# A Three-Helix Minibinder Against a Restriction Enzyme Domain

The starting design is a 71-residue minibinder set against a Type I restriction enzyme R protein N-terminal domain-containing protein from Nitrospirota. The structures and binding effects described here are inferred by computation, not observed.

Target sequence: MDEYLSHIGLTQVQRRVVDFLISHKGYSNEDIEVNREFKIDLLDASFNARADIALKIEGKIFCIIKCVMNSLESWERHSIAFGRVVESYQIPYAIITDSENARVLDVVEGKLISEGLDSIPSRTDARKFINEKAFSPYSKEKAEREKRILYAFDAIGCSTNLD

Starting binder sequence: ESRLELALRFFDDDEDDKDTKKMKKKLRKFEKVRKAFEKKGGKNKKAKKDFKEFQDKMGDDLNKFFNKQYR

Folding the sequences together gives this model.
């Protein structure tokens, strides 16, 4: 058994992003979870989905972040599906980043909001937006489809990388 | 039943359109490559790198497919 690399590249990107969130965006360690897992139940299967980083305000997850080393755009649909179905409510923001650039997504509408590390919401901005948002669940009729999208990405090993 | 075989069933709607048929072909090819890679136990560093690149390509293909199908 050797978790060779233990996905060192992902760990390095995660650490750089956590450092950026704390030093530049006003978050504290209590606001940040690394490698947060969610159990997802499908009709025919169950699996664990992992958020590389989950951001919280007053204990409520409002943003999930995927740390990548390749094209950020390639992970947008995965991240939207993730945010829609992993909690009992839709997580409003999803971010994809390689620690140098970022793409900030609106999970509810499934659209790009902004680009660049500087566009990541500060803790102050997040608190303001969270107080004004209703965290509604995703449609039960459509949730199975979003879970299937997540499962397809898992099945090719994107969440169980050999590195 | 493998995870990929289950994932393939998620593409079995009424009649597969052209894009769905193409994606199913890609996923079946990926499954063959993955099984061959797993048989070797992942010992070869080149084989690990090549498989990782194939995984990344499949992820990109899935992203494009689902954006087109389920916006």
């Amino acid at each position: 058994m050797d978790e060779y690399l233990s996905h060192i590249g992902l760990t390095q990107v995660q650490r750089r992003v956590v450092d950026f969130l704390i030093s530049h965006k006003g978050y504290s360690n209590e606001d940040i979870e690394v490698n947060r897992e969610f159990k997802i139940d499908l009709l025919d299967a169950s699996f664990n989905a992992r958020a590389d980083i989950a951001l919280k305000i007053e204990g409520k997850i409002f943003c999930i972040i995927k740390c990548v080393m390749n094209s950020l755009e390639s992970w947008e649909r995965h991240s939207i599906a993730f945010g829609r179905v992993v909690e009992s409510y839709q997580i409003p923001y999803a971010i994809i980043t390689d620690s140098e650039n970022a793409r900030v997504l609106d999970v509810v509408e499934g659209k790009l909001i902004s680009e660049g590390l500087d566009s990541i919401p500060s803790r102050t901005d997040a608190r303001k937006f969270i107080n004004e948002k209703a965290f509604s669940p995703y449609s039960k009729e459509k949730a199975e489809r979003e879970k299937r999208i997540l499962y397809a990405f898992d099945a090719i090993g994107c969440s169980t990388n050999l590195d | 039943e493998s995870r990929l075989e289950l994932a393939l069933r998620f593409f079995d709607d009424d009649e597969d359109d052209k894009d769905t048929k193409k994606m199913k072909k890609k996923l079946r090819k990926f499954e063959k490559v993955r099984k061959a890679f797993e048989k070797k136990g992942g010992k070869n560093k080149k084989a690990k790198k090549d498989f990782k690149e194939f995984q990344d390509k499949m992820g990109d293909d899935l992203n494009k497919f689902f954006n087109k199908q389920y916006r």

The binder's first and third helices flank the target helix that includes R145 through I156. On the first, R3, L6, A7 and F10 gather around target Y151. On the third, L62 and F66 cover a hydrophobic patch formed by target I149, A152, F153 and I156, while D60 and N63 hydrogen-bond to the target segment from E73 to R77. The second helix adds F30, beside target I156. Each candidate is compared with the parent sequence, the best design up to that point.

## The two flanks of the target helix

The first candidate pairs F51Y with F66Y, and it is a predicted winner for binding the target. Binder position 51 has no lasting target contact with either side chain. At 66, tyrosine keeps target R77 and I149 but gives up the A152 and F153 contacts that phenylalanine makes. A hydroxyl may suit the polar surroundings of R77, but the contacts do not explain the gain, and neither change can be credited alone. Both are carried forward.

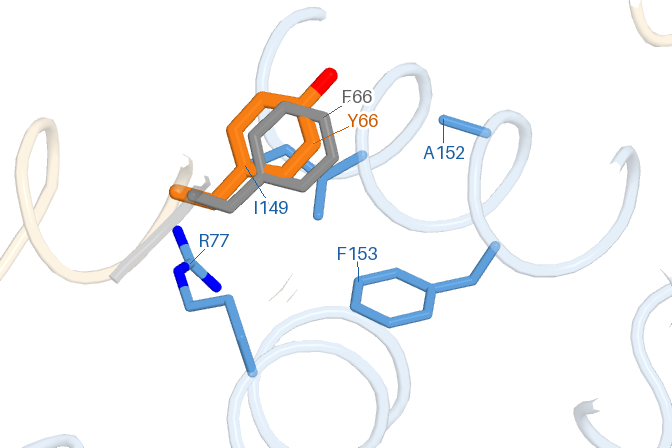
F66Y beside target R77, I149, A152 and F153, with the old side chain in gray, the new one in orange and target residues in blue. Dashes in these pictures mark polar contacts in a single prediction; some don't hold up in repeat predictions, and the text doesn't count them.

The binder bearing A7S is predicted to engage the target less tightly than the parent sequence does. Serine touches target Y151 just as alanine does, while binder L4 loses target A155 and small contacts form elsewhere. A plausible cost is a hydroxyl placed in a nonpolar seam without a hydrogen-bond partner on the target. Alanine stays.

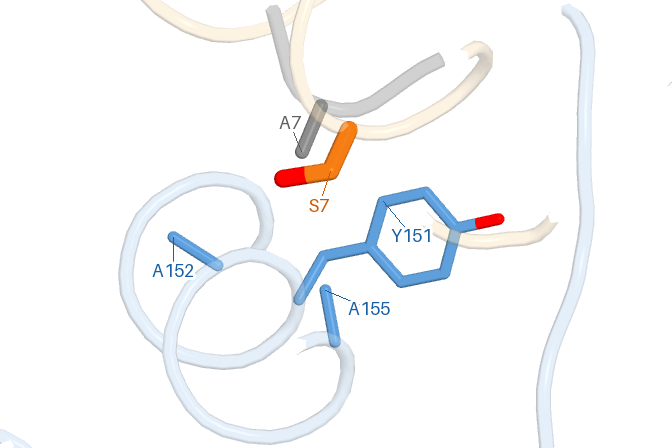
A7S with target Y151, A152 and A155.

The binder with L6D and Y66F is expected to underperform the parent sequence. Aspartate still meets target Y151, but a short, charged side chain makes a poor cover for an aromatic ring, and binder R3 loses its packing with target Y151 and A155. F66 regains target A152 and F153 while releasing R77. Either change could be responsible, and neither is kept.

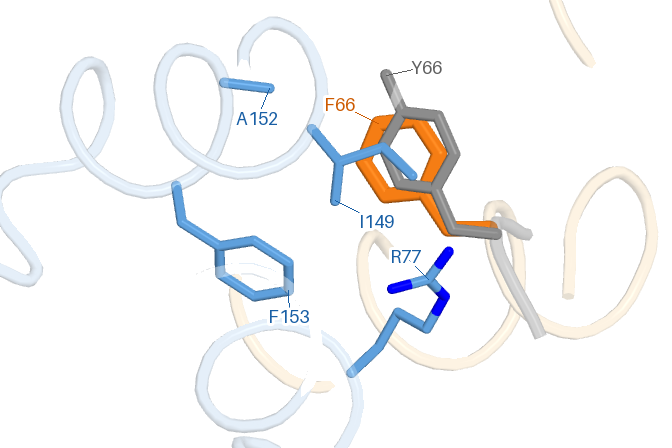
Y66F with target R77, I149, A152 and F153.

## The rim around target Y151

Once R3K is in the sequence, predicted affinity is higher. Like arginine, lysine lies along target Y151 and A155, and it also forms a salt bridge to target D154 that the parent sequence lacks, although the starting design has one. Binder D13 gains a salt bridge to target R148 as well. The slimmer lysine may place its charge more readily while its hydrocarbon stem preserves the packing. K3 joins the parent sequence.

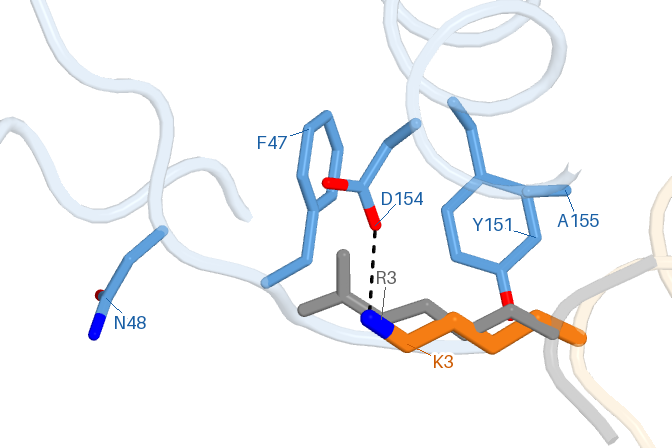
R3K with target Y151, D154 and A155.

The F10Y variant brings no predicted gain and no loss. The ring remains among target L42, R148 and Y151, and the new hydroxyl hydrogen-bonds to target D44, while binder N67 loses target R77. An exposed hydrogen bond often only replaces one to water, which may be why this one adds nothing. F10 is retained.

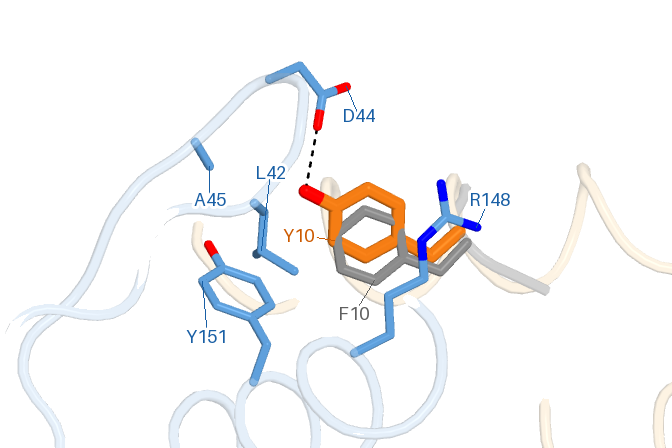
F10Y with target L42, D44, R148 and Y151.

## The face formed by target A152, F153 and I156

The variant combining L62M and Y66F is modelled as a worse binder than the parent sequence. Methionine reaches the same target A152, F153 and I156 as leucine, and F66 adds A152 and F153, but the salt bridge from binder D13 to target R148 disappears. Broader hydrophobic contact is evidently no guarantee of improvement. Methionine's flexibility or the missing hydroxyl at 66 could each carry a cost, and both changes are dropped.

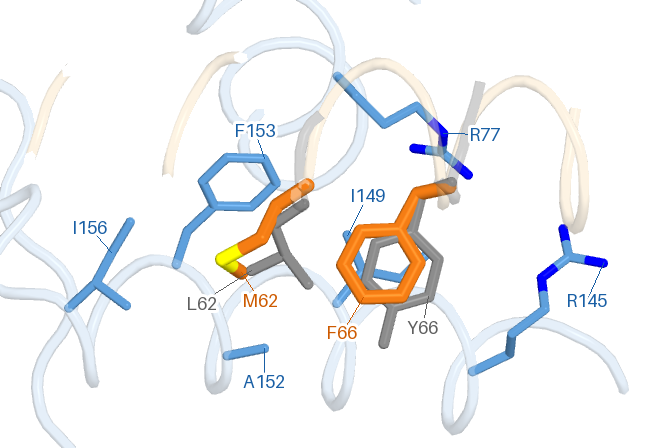
Y66F and L62M with target R77, I149, A152, F153 and I156.

F30I together with Y66R is a heavy loser for predicted binding. In the parent sequence, F30 touches target I156 and Y66 lies against target R77 and I149. The candidate cannot be placed reliably on the target, so its contacts are unknown. Arginine would bring positive charge close to target R77, and isoleucine would remove a ring that may brace the binder's helices, but both explanations are conjecture. The pair is discarded.

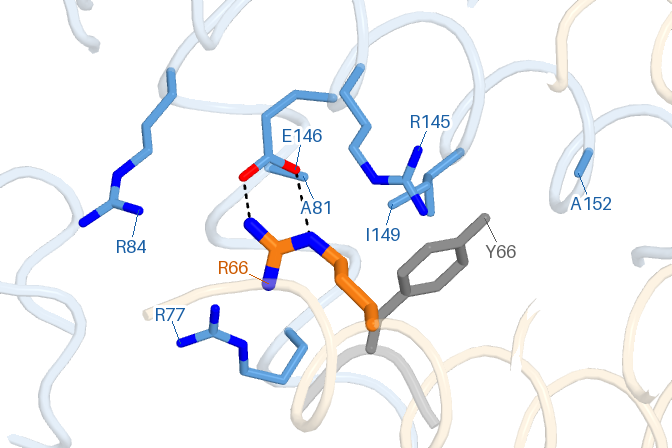
Y66R with target R77, R145, I149 and A152.

The binder bearing L62F is predicted to engage the target far less tightly than the parent sequence does. Phenylalanine meets target A152, F153 and I156, exactly the partners of leucine, so the contacts alone do not account for the drop. Because this change is made singly, it does show that position 62 is sensitive. The likely inference is that the site selects for shape as well as hydrophobicity, and leucine stays.

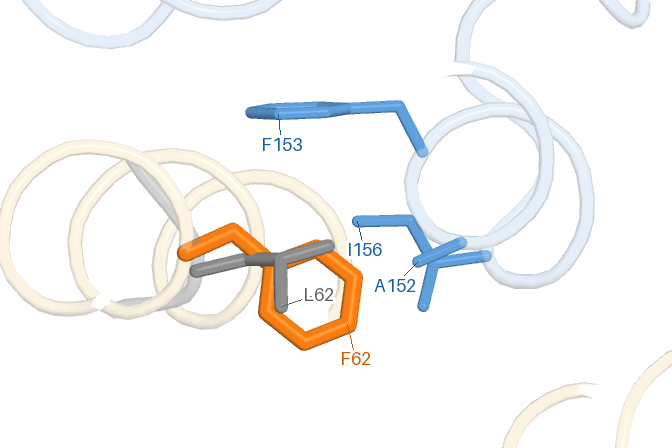
L62F with target A152, F153 and I156.

The binder with A7W and D13Y is expected to underperform the parent sequence by a wide margin. Tryptophan keeps target Y151 and reaches A152, but its bulk may crowd the seam between the helices, and binder Y66 loses target R77. Y13 forfeits the salt bridge to target R148 and finds no stable contact in exchange. Crowding and lost charge pairing cannot be separated here, and neither change survives.

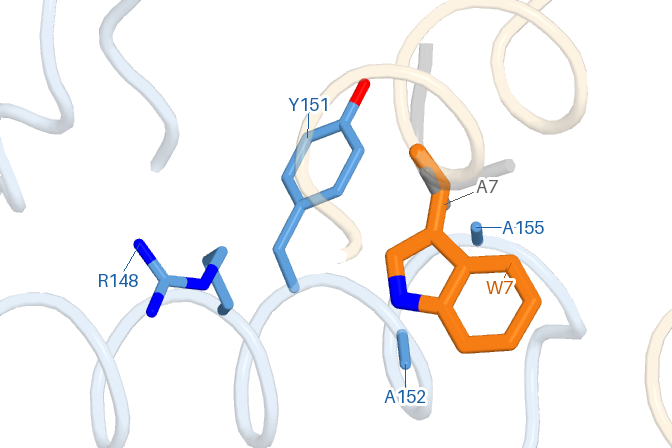
A7W with target R148, Y151, A152 and A155.

Once G59Y and N67T are in the sequence, computed affinity is higher. Glycine only grazes the target, whereas Y59 nestles against target W75, F153 and I156 and hydrogen-bonds to the backbone of G157. T67 largely withdraws from target R77, which asparagine contacts. The binder also shifts: K3 reaches target C158, A7 reaches A152 and F37 reaches L162, while Y66 leaves R77. Filling the space beside glycine is an attractive explanation, though the changes are not tested separately. Both are carried forward.

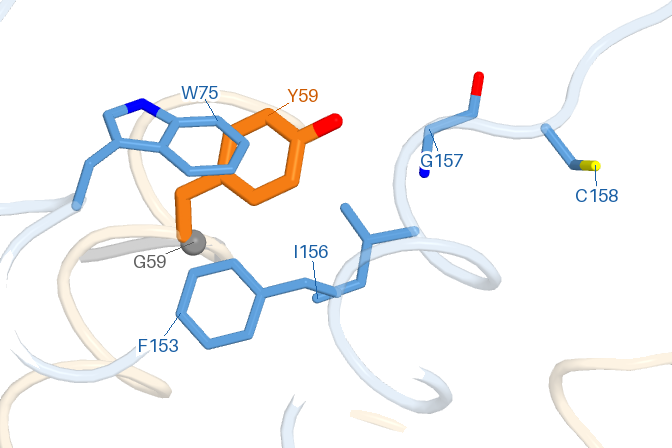
G59Y with target W75, F153, I156, G157 and C158.

## The borders of the hydrophobic patch

The L6R and A7L variant shows no predicted gain and no loss. R6 keeps target Y151, adds A45 and hydrogen-bonds to the backbone of D44. L7 touches target Y151 and A152, as alanine now does. Arginine's long stem may stand in for leucine in a way that aspartate cannot, and position 7 seems to accept moderate nonpolar bulk, although opposing effects could be cancelling. The parent sequence stands.

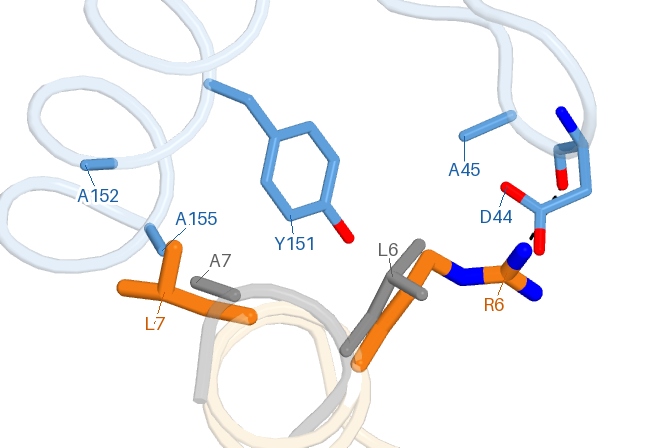
A7L and L6R with target D44, A45, Y151 and A152.

The M58K variant is modelled as about as good a binder as the parent sequence. Both side chains rest against target I156. Lysine can presumably supply that contact with its methylene groups while holding its charge in solvent, as would suit a position at the edge of the interface. M58 remains.

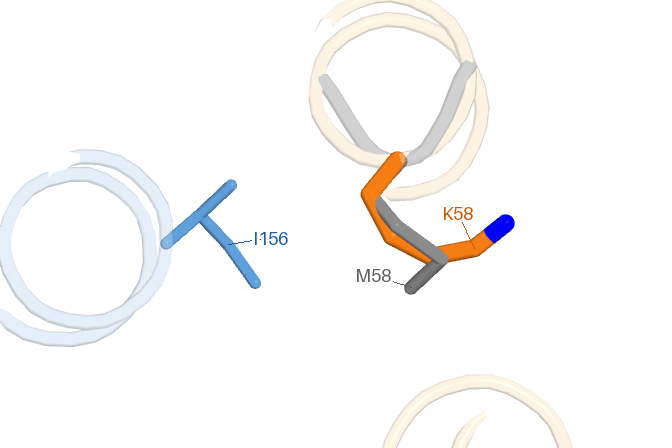
M58K with target I156.

F10Y combined with Y59F is neutral for predicted binding. Y10 again hydrogen-bonds to target D44. F59 loses the hydrogen bond to target G157 but still touches that residue, along with W75, F153 and I156. Since F10Y is neutral alone in an earlier parent sequence, the ring at 59 probably matters more than its hydroxyl. Neither change is adopted.

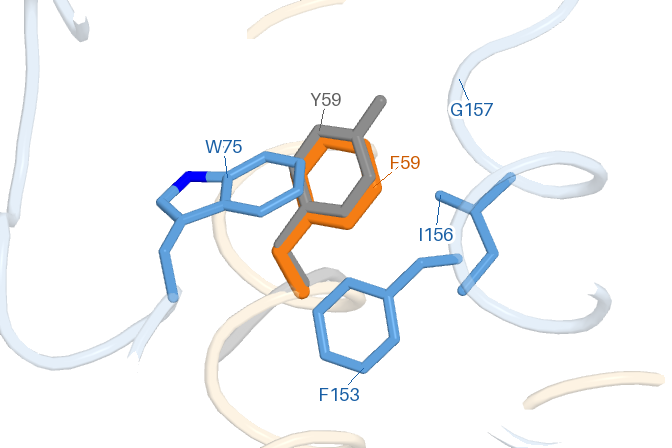
Y59F with target W75, F153, I156 and G157.

## Target F153 and the loop beyond it

The binder bearing Y59W and L62E is predicted to engage the target less tightly than the parent sequence does. Tryptophan spreads onto target S74, H78 and C158, loses I156 and trades the G157 backbone hydrogen bond for one to S74. Glutamate keeps leucine's partners and gains a hydrogen bond to the backbone of target F153, but burying a carboxylate on this nonpolar surface is probably costly. The larger ring may contribute too, and both changes are dropped.

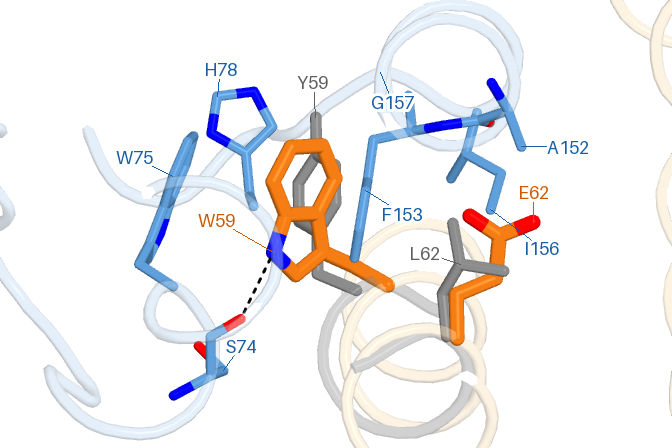
Y59W and L62E with target S74, W75, H78, A152, F153 and I156.

The binder with L62I and Y66K is expected to underperform the parent sequence severely. Isoleucine retains target A152, F153 and I156, though its branch near the backbone may fit less well in a helix. K66 loses tyrosine's contact with target I149 and holds nothing else, and binder Y70 loses its backbone hydrogen bond to target R77. As with Y66R, positive charge may be unwelcome here, but the blame cannot be divided. The pair is rejected.

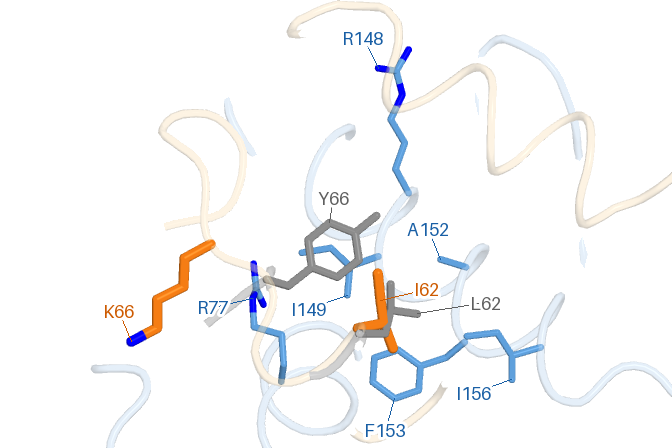
L62I and Y66K with target R77, I149, A152, F153 and I156.

Once F37L is in the sequence, predicted affinity is essentially unchanged. Leucine meets target L162 as phenylalanine does, while binder Q55 loses its packing with target I156. This peripheral loop contact appears content with either hydrophobic side chain, and F37 stays.

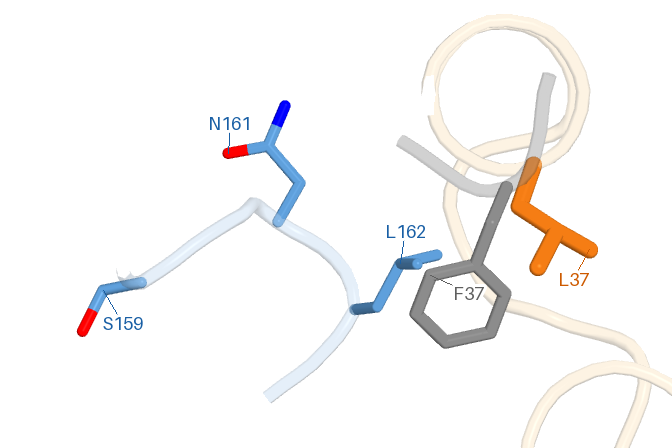
F37L with target S159, N161 and L162.

## The assembled interface

The best design overall carries R3K, F51Y, G59Y, F66Y and N67T. It is predicted to bind far better than the starting design, and its interface is modelled with confidence.

Final binder sequence: ESKLELALRFFDDDEDDKDTKKMKKKLRKFEKVRKAFEKKGGKNKKAKKDYKEFQDKMYDDLNKFYTKQYR

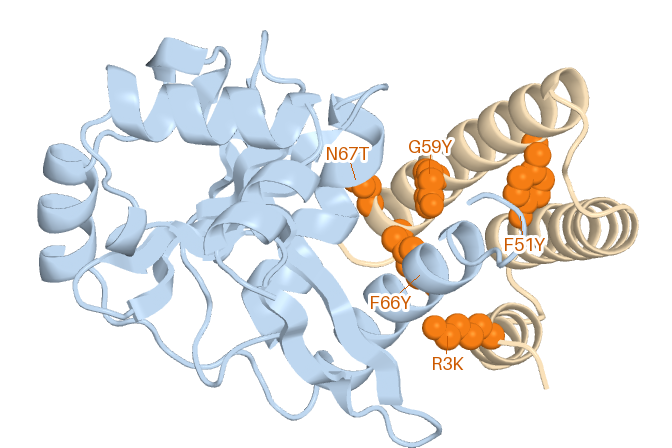
The final complex, with the target in pale blue, the binder in pale orange and side chains that differ from the start as orange spheres.

The predictions favor a close-fitting hydrophobic cover for target A152, F153 and I156. Leucine is the preferred side chain at binder position 62: phenylalanine alone is very costly, and methionine, glutamate and isoleucine each appear only in weaker pairs. Beside it, the favored designs have tyrosine or phenylalanine at 59, against target W75 and F153, and tyrosine at 66, against target I149. Binder Q55, D60, N63 and Y70 surround this patch with hydrogen bonds, though their roles are untested.

Around target Y151, the predictions favor an aromatic ring at binder position 10, alanine or perhaps leucine at 7, and a side chain with ample hydrocarbon at 6. Lysine at 3 and aspartate at 13 complement target D154 and R148. Binder positions 37 and 58 tolerate the substitutions tried.

The predictions disfavor serine at 7 and, less certainly because they come in pairs, tryptophan at 7 or 59, acidic side chains at 6 or 62, basic ones at 66, and the loss of F30 or D13. Extra hydrogen bonds at the rim bring no computed benefit in these candidates, so the modelled target appears to reward fit on its hydrophobic patch and well-placed charge beside it.